Reading a computed interface on an SsDNA binding protein, one trial at a time

The binder covers a mixed surface. One side is a helix near the end of the target's chain, with a stripe of leucines and methionines flanked by acidic residues. The other is a group of loops rich in tyrosine, with a threonine, a glycine and an arginine close by. The target is an SsDNA binding protein, possibly one domain of it, and the binder is a small helical protein of 79 residues. Every structure here, and every gain, loss or neutral result, is a computed estimate and not a measurement.

Target sequence: MEKIYENFKQREVTDEYRKAVGAPSDARFFMDDEGNDWYDLMYKLDSTGKYTVAFYPDGYVSYAATKVAGRHGCDGCSVTQVDTLPGEFKTGVYWFFNRETHSVEERERPTYEEPKRTKEDIMADLLKLQKELQAM
Starting binder sequence: SLSQYEQDLYLELFLASLQPSFDEEAFFREYPPAELVRIFEFQRDVIRHPRDFGVSEETAARGKIRTGELIAELMRRLQ

The two are predicted to dock like this:
């Protein structure tokens, strides 16, 4: 089974480290629990031809692709690779990583239950949002 | 509060809305008005604090215009 890189988080790095990797002064760094730097790792992962999967602690899959170079590491995500996916990754998939089988599984999406709201209440909220955006 | 799935979906809708290929009719058909308000509330938060969501200031500025357009269009449809 492929390695799981646990719990990428944004981390502070030294000026010496920034200089060593040629990073701009405002670059953000994401490292897993072992200190693997996401921006080094993503090129290694892309070289395998496998699917790279980022997932949250409950297993919810944030993204899955064979090319992840240029993506931000997901803050609070773990990363691994798998050989297959349940389908094409796209907006709205509801996939979970199963640590016992080391595989991505599709789950049934939750149904959104629309709250009962009057048209007038919805219009008032939209007007408020419009004014908030204009004031930014 | 939004689940992580909802946050990911609503962020992807924000980014997708910036594409010329964005299908507005499908968007308004798929999401009921009460959910659209929640989507726009989330997108306002992304516009206000883009770095918290991994979004550039440039993308947030474009999103401000675009989300404003979609809000106005929903208001028109609800008339």
């Amino acid at each position: 089974m492929e390695k799981i890189y646990e719990n990428f988080k944004q981390r502070e790095v030294t000026d010496e480290y920034r200089k060593a990797v040629g990073a701009p002064s405002d670059a953000r760094f994401f490292m897993d629990d072992e200190g693997n730097d996401w921006y080094d790792l993503m090129y290694k992962l892309d070289s395998t031809g496998k699917y790279t999967v980022a997932f949250y602690p409950d297993g919810y899959v944030s993204y899955a692709a064979t090319k992840v170079a240029g993506r931000h590491g997901c803050d609070g995500c773990s990363v691994t690779q798998v050989d297959t996916l349940p389908g094409e990754f796209k907006t709205g998939v509801y996939w979970f990583f199963n640590r016992e089988t080391h595989s991505v599984e599709e789950r049934e999406r939750p149904t959104y239950e629309e709250p009962k709201r009057t048209k007038e209440d919805i219009m008032a909220d939209l007007l408020k949002l419009q004014k908030e955006l204009q004031a930014m | 509060s939004l689940s992580q799935y909802e946050q990911d979906l609503y962020l992807e809708l924000f980014l997708a809305s910036l594409q010329p290929s964005f299908d507005e009719e499908a968007f308004f058909r798929e999401y009921p008005p009460a959910e659209l308000v929640r989507i726009f509330e989330f997108q306002r938060d992304v516009i206000r604090h883009p770095r918290d969501f991994g979004v550039s200031e440039e993308t947030a500025a474009r999103g401000k215009i675009r989300t404003g357009e979609l809000i106005a269009e929903l208001m028109r449809r609800l008339q």

In the starting model, the binder's first helix faces the target's loops: Gln4 hydrogen-bonds to target Tyr56, and Tyr5 lies against Tyr60, Gly92 and Tyr94. The third helix runs from target Tyr112 and Glu114 down to the target's final helix, where binder Val37 and Phe40 meet Leu126 and binder Arg44 forms a salt bridge with Glu132. The fourth helix adds Leu74, Met75 and Leu78 against target Leu126 and Met123. Each trial below changes the best design so far, called the baseline.

Trial 1 is Glu35Trp/Thr59Ile. Glu35, on the third helix, lies against target Tyr112; Thr59, on the fourth, has no lasting contact with the target. The way I see it, Glu35Trp/Thr59Ile is a plain predicted gain for binding, and both substitutions enter the baseline. Trp35 now covers Thr111 as well as Tyr112, while Ile59 still makes no contact. Binder Tyr5 also gains a hydrogen bond to target Arg109, though Pro32 leaves Glu114. The likely benefit is a broad aromatic surface beside target Tyr112.

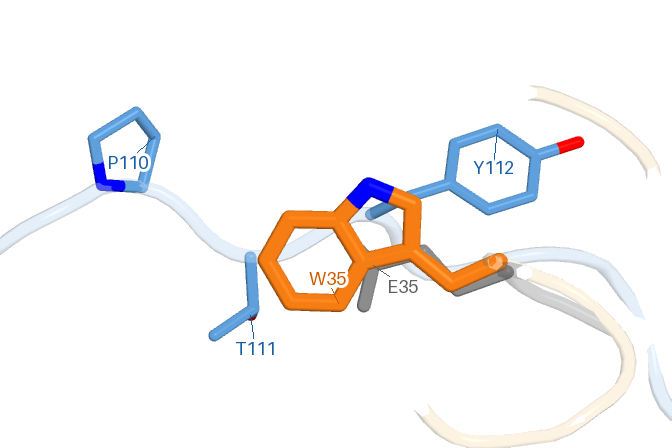
Close-up of Glu35Trp with target Pro110, Thr111 and Tyr112; the old side chain is gray, the new one orange and the target's residues blue. Only one of the repeated predictions is pictured each time, with dashes for its possible hydrogen bonds; the description keeps to bonds found in a majority of the models.

Trial 2 is Leu9Gln/Val37Phe/Met75Val. Leu9, on the first helix, grazes target Thr91, Gly92 and Arg109. Val37 sits against Asp125 and Leu126, and Met75 against Met123, Leu126 and Leu127. Next to the baseline, the Leu9Gln/Val37Phe/Met75Val variant is predicted to bind the target far worse, so none of it is kept. Gln9 still only grazes the loops and Val75 holds its contacts. Phe37 reaches on to Leu129, but neighboring Phe40 loses Leu126 and Glu41 loses Leu129. Perhaps the larger ring at 37 crowds its neighbors, though the trial does not isolate it.

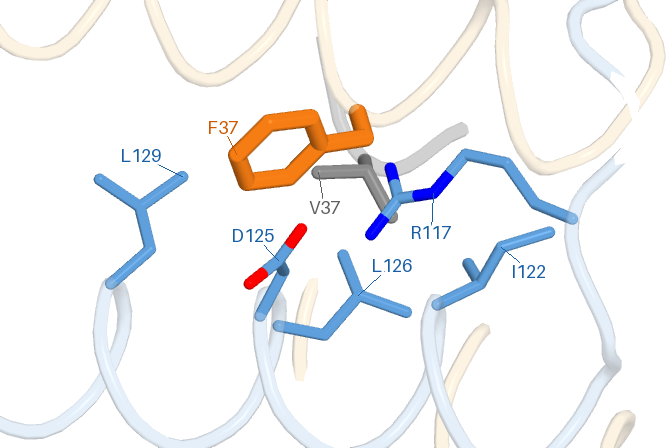
Close-up of Val37Phe with target Arg117, Ile122, Asp125, Leu126 and Leu129.

Trial 3 is Trp35Phe/Arg48Glu/Lys64Trp. Trp35 covers target Thr111 and Tyr112, and Arg48, further along the third helix, rests on Met136. Lys64, on the fourth, also touches Met136 and hydrogen-bonds to the backbone of Leu133 and Met136. In silico, Trp35Phe/Arg48Glu/Lys64Trp should lower affinity for the target, and the baseline stands. Phe35 keeps Tyr112 but not Thr111, Glu48 stays by Met136, and Trp64 shifts to Leu133. Elsewhere, binder Tyr5 loses its bond to the Gly92 backbone and Glu30 its salt bridge with Arg109. The smaller ring at 35 may contribute, as it covers less of the loop.

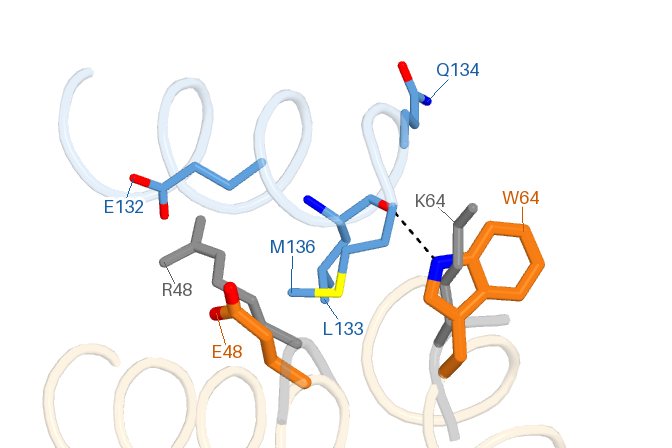
Close-up of Lys64Trp and Arg48Glu with target Glu132, Leu133, Gln134 and Met136.

Trial 4 is Glu12Ala/His49Asn/Gln79Ser. Glu12, on the first helix, only grazes target Thr91. His49, in a loop, touches nothing on the target, and Gln79, at the chain's end, skims Lys119 and Met123. The way I see it, Glu12Ala/His49Asn/Gln79Ser is a plain predicted gain for binding, and all three substitutions are carried forward. Ala12 now rests against Thr91, and Asp8 gains a hydrogen bond to target Ser62. Asn49 and Ser79 make no lasting contact. A small, uncharged side chain may simply sit more easily beside Thr91.

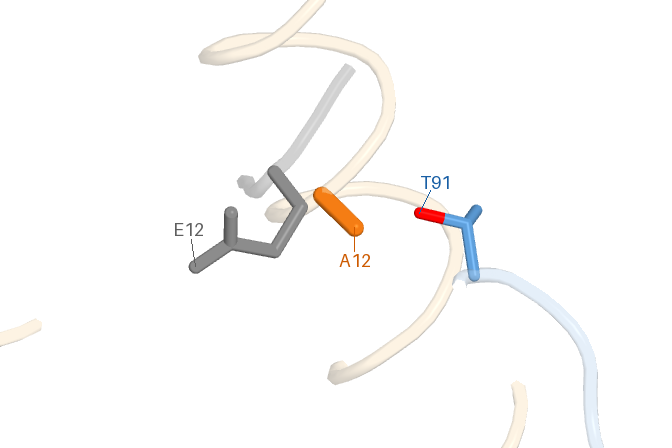
Close-up of Glu12Ala with target Thr91.

Trial 5 is Gln4Arg/Tyr5Arg/Glu41Trp. Gln4 touches target Tyr56 and Tyr60 and hydrogen-bonds to Tyr56. Tyr5 lies among Tyr60, Gly92, Tyr94 and Pro110, with hydrogen bonds to Arg109 and the Gly92 backbone. Glu41, on the third helix, lies along Leu129, uncomfortably near Asp125. Next to the baseline, the Gln4Arg/Tyr5Arg/Glu41Trp variant is predicted to bind the target far worse, and it is dropped. Both new arginines lose the target altogether, while Trp41 finds Lys128, Leu129 and Glu132. A likely factor is that arginine cannot replace tyrosine's aromatic ring at position 5.

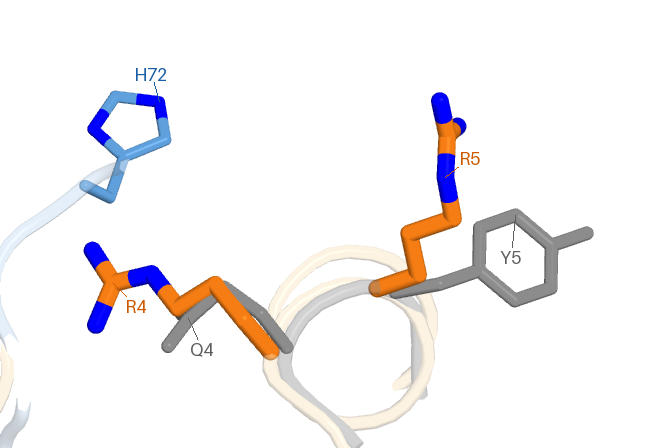
Close-up of Tyr5Arg and Gln4Arg, with the old binder laid onto the new pose and target His72 drawn.

Trial 6 is Val37Lys/Arg38Phe, two neighbors on the third helix. Val37 touches target Asp125 and Leu126; Arg38 lies against Tyr112. In silico, Val37Lys/Arg38Phe should lower affinity for the target, so the baseline is unchanged. Lys37 forms a salt bridge with Asp125 but gives up Leu126 and sits near the like-charged Arg117. Phe38 merely skims Tyr112, and Phe40 also loses Leu126. The new salt bridge probably does not repay the lost hydrophobic contact.

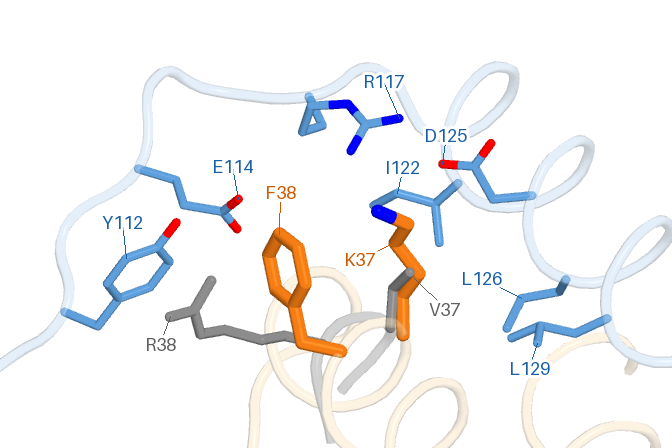
Close-up of Val37Lys and Arg38Phe with target Tyr112, Glu114, Arg117, Ile122, Asp125, Leu126 and Leu129.

Trial 7 is Pro32Val/Ile47Met/Gly54Asp. Of the old residues only Ile47, on the third helix, meets the target, at Met136; Pro32 and Gly54 are loop residues without lasting contact. The way I see it, Pro32Val/Ile47Met/Gly54Asp is a large predicted loss for binding, and it goes no further. The model does not settle on a reliable placement for this variant, so its new contacts cannot be read. Nothing in the old contacts explains so large a drop or says which substitution matters.

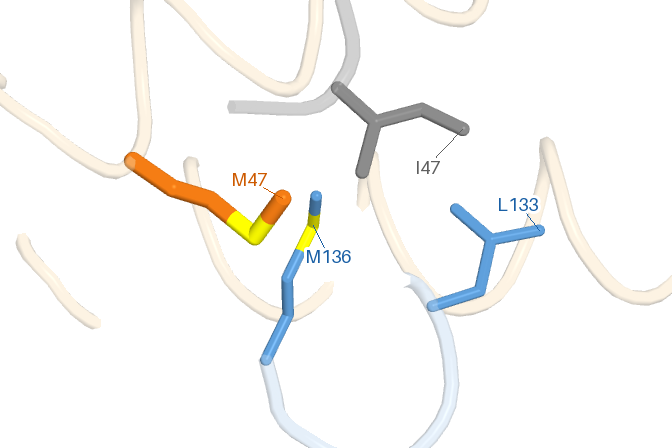
Close-up of Ile47Met, with the variant laid onto the earlier design's pose and target Leu133 and Met136 drawn.

Trial 8 is Leu11Gly/Lys64Val/Ile65Val. Leu11, on the first helix, and Ile65, on the fourth, do not touch the target. Lys64 lies on Met136 and hydrogen-bonds to the backbone of Leu133 and Met136. Next to the baseline, the Leu11Gly/Lys64Val/Ile65Val variant is predicted to bind the target better, and all three substitutions join the baseline. Yet the visible contacts shrink: Val64 only brushes Leu133 and Met136, and Gly11 and Val65 remain clear of the target. Arg44 gives up some contact with Glu132 but keeps its salt bridge. The contacts do not explain this gain.

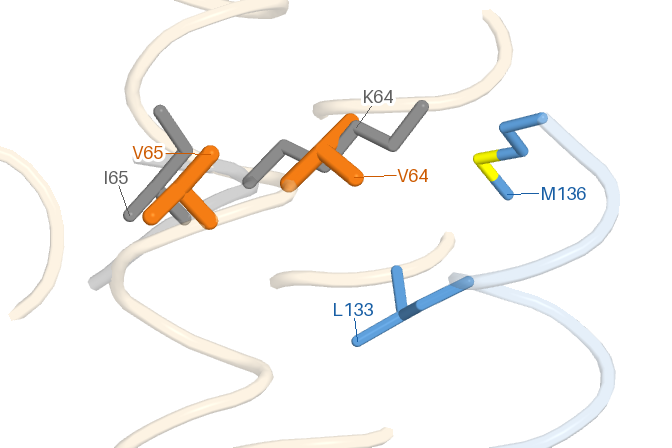
Close-up of Lys64Val and Ile65Val with target Leu133 and Met136.

Trial 9 is Asp8Gly/Ala12Leu, both on the first helix. Asp8 hydrogen-bonds to target Tyr60 and Ser62, and Ala12 rests on Thr91. In silico, Asp8Gly/Ala12Leu should greatly lower affinity for the target, and neither is kept. Gly8 makes no lasting contact and Leu12 only skims Thr91. Binder Tyr5 loses the Gly92 backbone, Glu30 loses Arg109 and Trp35 loses Thr111. Glycine has no side chain with which to replace aspartate's hydrogen bonds, which probably accounts for part of the loss.

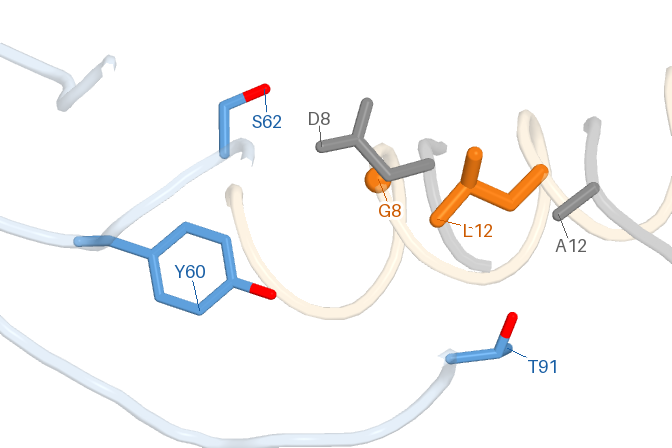
Close-up of Asp8Gly and Ala12Leu with target Tyr60, Ser62 and Thr91.

Trial 10 is Asp8Pro/Gly68Ser. Asp8 again starts with its bonds to target Tyr60 and Ser62, while Gly68, on the fourth helix, skims Leu133. The way I see it, Asp8Pro/Gly68Ser is a large predicted loss for binding, and the baseline stays put. Pro8 only grazes Thr91, and Ser68 lightly touches Gln130 and Leu133. Binder Tyr5 turns from Gly92 to Asp58, and Gln4 loses Tyr60. Proline's side chain cannot form the hydrogen bonds that aspartate made, a plausible part of the cost.

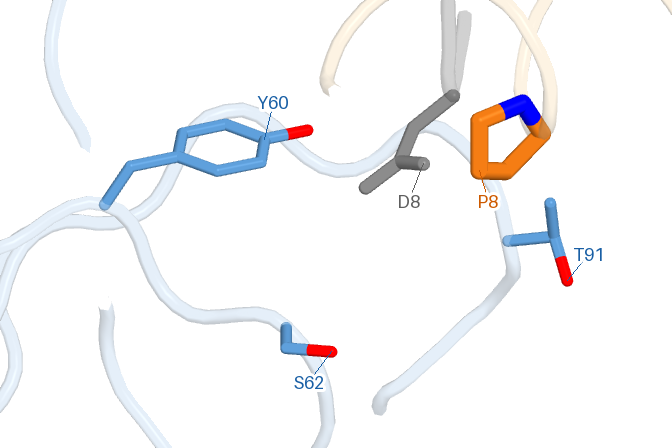
Close-up of Asp8Pro with target Tyr60, Ser62 and Thr91.

Trial 11 is Phe40Gln/Glu41Gly/Arg44Lys, all on the third helix. Phe40 covers target Leu126, and Glu41 lies on Leu129 near Asp125. Arg44 spans Leu129, Leu133 and Met136, with a salt bridge to Glu132. Next to the baseline, the Phe40Gln/Glu41Gly/Arg44Lys variant is predicted to bind the target worse, and it is set aside. Lys44 preserves the salt bridge and the surrounding contacts, but Gln40 only grazes Leu126 and Leu129, and Gly41 only grazes Leu129. Polar glutamine is probably a poor stand-in for phenylalanine beside leucine.

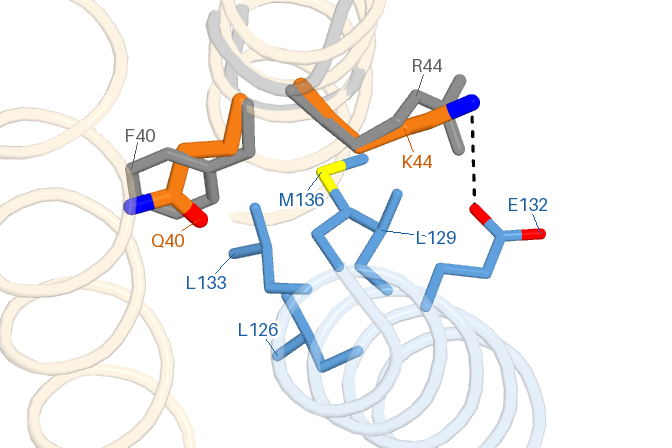
Close-up of Arg44Lys and Phe40Gln with target Leu126, Leu129, Glu132, Leu133 and Met136.

Trial 12 is Leu9Phe/Ala12Leu/Phe40Leu. Leu9 grazes target Thr91, Gly92 and Arg109, Ala12 rests on Thr91, and Phe40 covers Leu126. In silico, Leu9Phe/Ala12Leu/Phe40Leu should greatly lower affinity for the target, so nothing is carried forward. No dependable placement emerges, and the new contacts are unknown. The larger side chains at 9 and 12 may crowd the loop, but the trial cannot separate them from the change at 40.

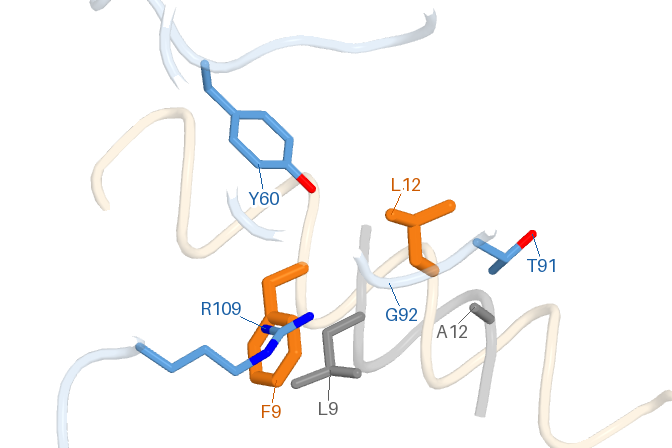
Close-up of Leu9Phe and Ala12Leu with target Tyr60, Thr91, Gly92 and Arg109.

Trial 13 is Trp35Glu/Arg38Gln/Glu41Arg. Trp35 covers target Thr111 and Tyr112, Arg38 lies on Tyr112, and Glu41 touches Leu129 near Asp125. The way I see it, Trp35Glu/Arg38Gln/Glu41Arg is a plain predicted loss for binding, and the baseline remains. Arg41 gains a salt bridge with Asp125, though it also nears Arg117. Glu35 keeps Tyr112, adding a hydrogen bond from its own backbone, but loses Thr111; Gln38 only skims Tyr112. Losing the aromatic surface at 35 likely outweighs the new charge pairing.

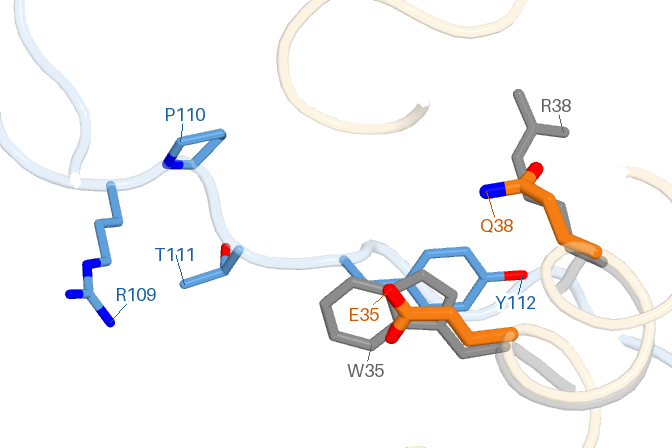
Close-up of Trp35Glu and Arg38Gln with target Arg109, Pro110, Thr111 and Tyr112.

Trial 14 is Gln4Glu/Tyr5Glu/Arg44Ile. Gln4 sits on target Tyr56 and Tyr60, Tyr5 fills its place among the loops with bonds to Arg109 and the Gly92 backbone, and Arg44 pairs with Glu132. Next to the baseline, the Gln4Glu/Tyr5Glu/Arg44Ile variant is predicted to bind the target far worse, and it is rejected. Glu4 loses the target and Glu5 keeps only Pro110. Ile44 holds Leu129 and Leu133 but cannot form a salt bridge. Asp8 swaps Tyr60 and Ser62 for Arg107. The loss of the aromatic ring at 5 is again a likely contributor.

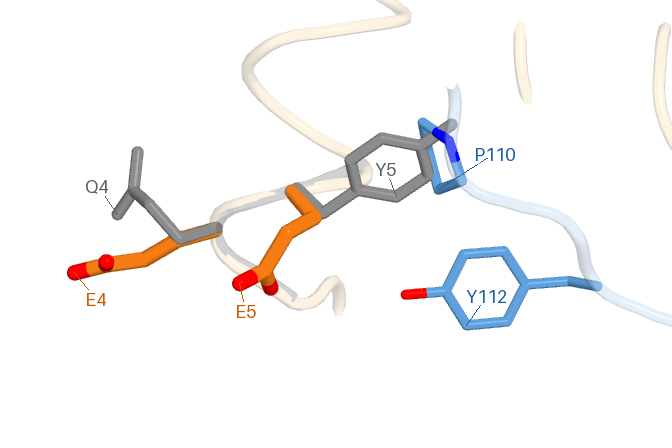
Close-up of Tyr5Glu and Gln4Glu, with the old binder laid onto the new pose and target Pro110 and Tyr112 drawn.

Trial 15 is Tyr5Leu/Trp35Met/Arg48Ile. Tyr5 and Trp35 hold their loop contacts as before, and Arg48 now forms a salt bridge with target Glu132 while touching Met136. In silico, Tyr5Leu/Trp35Met/Arg48Ile should greatly lower affinity for the target, and the baseline is retained. The variant's placement is too uncertain to read any contacts. All three replacements are hydrophobic, so none can restore the lost hydrogen bonds or salt bridge, which may be why the set fails together.

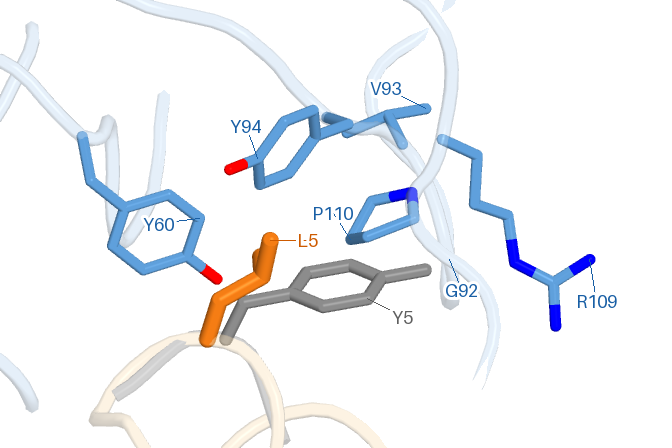
Close-up of Tyr5Leu, with the variant laid onto the earlier design's pose and target Tyr60, Gly92, Val93, Tyr94, Arg109 and Pro110 drawn.

Trial 16 is Ala12Glu/Tyr31Phe/Trp35Glu. Ala12 rests on target Thr91, Tyr31, in a loop, grazes Arg109, and Trp35 covers Thr111 and Tyr112. The way I see it, Ala12Glu/Tyr31Phe/Trp35Glu is a large predicted loss for binding, and none of it is adopted. Glu12 still meets Thr91 and Phe31 still grazes Arg109, but Glu35 keeps only Tyr112, and Asp8 loses Ser62. The missing aromatic surface at 35 is the likeliest contributor visible here.

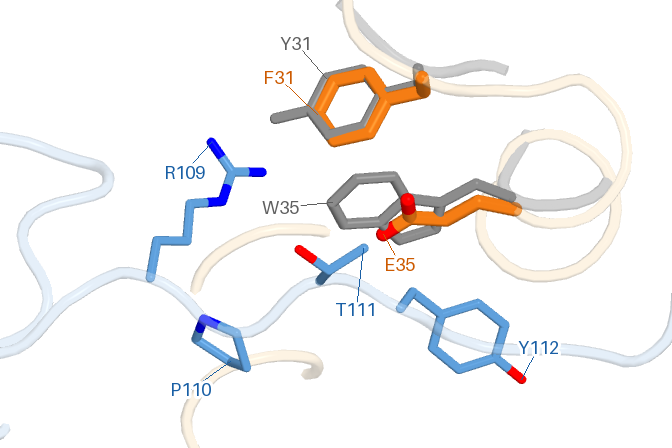
Close-up of Trp35Glu and Tyr31Phe with target Arg109, Pro110, Thr111 and Tyr112.

Trial 17 is Tyr5Gln/Ala34Ser/Ala72Val. Tyr5 has its usual loop contacts and hydrogen bonds, Ala34, on the third helix, lies on target Glu114, and Ala72, on the fourth, grazes Gln130. Next to the baseline, the Tyr5Gln/Ala34Ser/Ala72Val variant is predicted to bind the target far worse, and it is discarded. Gln5 retains only Pro110, and Ser34 touches its surroundings lightly. Val72 does settle on Gln130, but Gln4 and Asp8 both lose contacts with Tyr60. Glutamine is polar yet lacks an aromatic ring, which probably matters at 5.

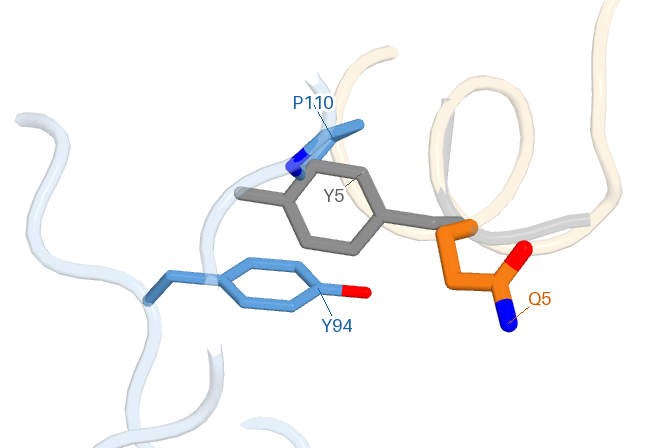
Close-up of Tyr5Gln, with the old binder laid onto the new pose and target Tyr94 and Pro110 drawn.

Trial 18 is Glu30Arg/Leu74Ile/Leu78Ala. Glu30, on the second helix, forms a salt bridge with target Arg109. On the fourth, Leu74 covers Leu126 and Leu78 covers Met123. In silico, Glu30Arg/Leu74Ile/Leu78Ala should lower affinity for the target, and the baseline is unchanged. Arg30 now faces Arg109 with the same charge, Ile74 keeps Leu126, and Ala78 loses Met123 while its backbone hydrogen-bonds to Lys119. The charge reversal at 30 is a plausible cause, alongside the shortened side chain at 78.

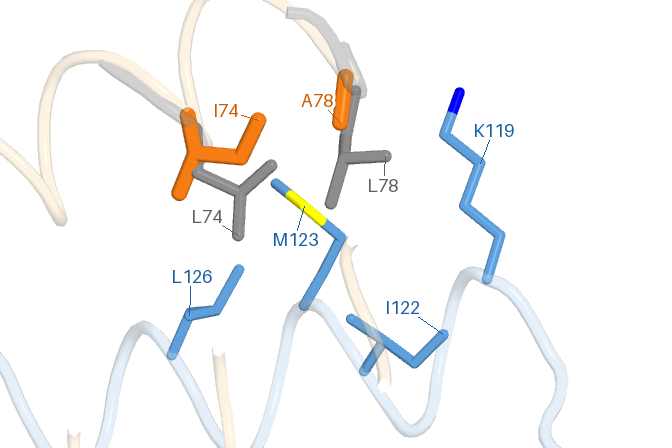
Close-up of Leu78Ala and Leu74Ile with target Lys119, Ile122, Met123 and Leu126.

The best design is therefore the baseline set in trial 8, carrying Glu35Trp/Thr59Ile, Glu12Ala/His49Asn/Gln79Ser and Leu11Gly/Lys64Val/Ile65Val. It is predicted to bind far better than the starting design.

Final binder sequence: SLSQYEQDLYGALFLASLQPSFDEEAFFREYPPAWLVRIFEFQRDVIRNPRDFGVSEEIAARGVVRTGELIAELMRRLS

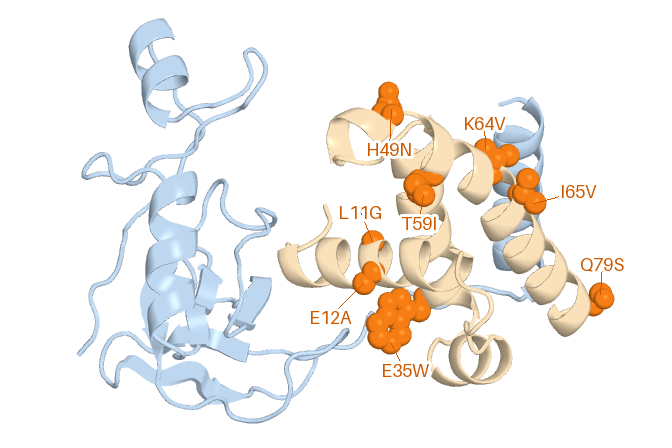
The whole final complex, with the target pale blue, the binder pale orange and the side chains that differ from the start as orange spheres.

What this target wants from a binder, as far as the predictions show, is an aromatic and hydrogen-bonding grip on its loops and a greasy face along its final helix. They favor tyrosine at binder position 5, among Tyr60, Gly92, Tyr94, Arg109 and Pro110: arginine, glutamate, leucine and glutamine there all came with large losses. They favor tryptophan at 35, over Thr111 and Tyr112, where phenylalanine, methionine and glutamate all sat in losing sets. Aspartate at 8 suits Tyr60 and Ser62, small alanine at 12 suits Thr91, and an acid at 30 suits Arg109.

Along the final helix, the predictions favor valine at 37, phenylalanine at 40 and leucine at 78, facing Asp125, Leu126 and Met123. A basic residue at 44 can pair with Glu132, and lysine keeps that contact as well as arginine does. What to avoid is charge or excess bulk at 37, a polar side chain at 40, and a positive charge facing Arg109. Every trial combined substitutions, so these position-by-position lessons are inferences, firmest at 5 and 35, where several replacements point the same way. The gain that came with valine at 64 remains unexplained.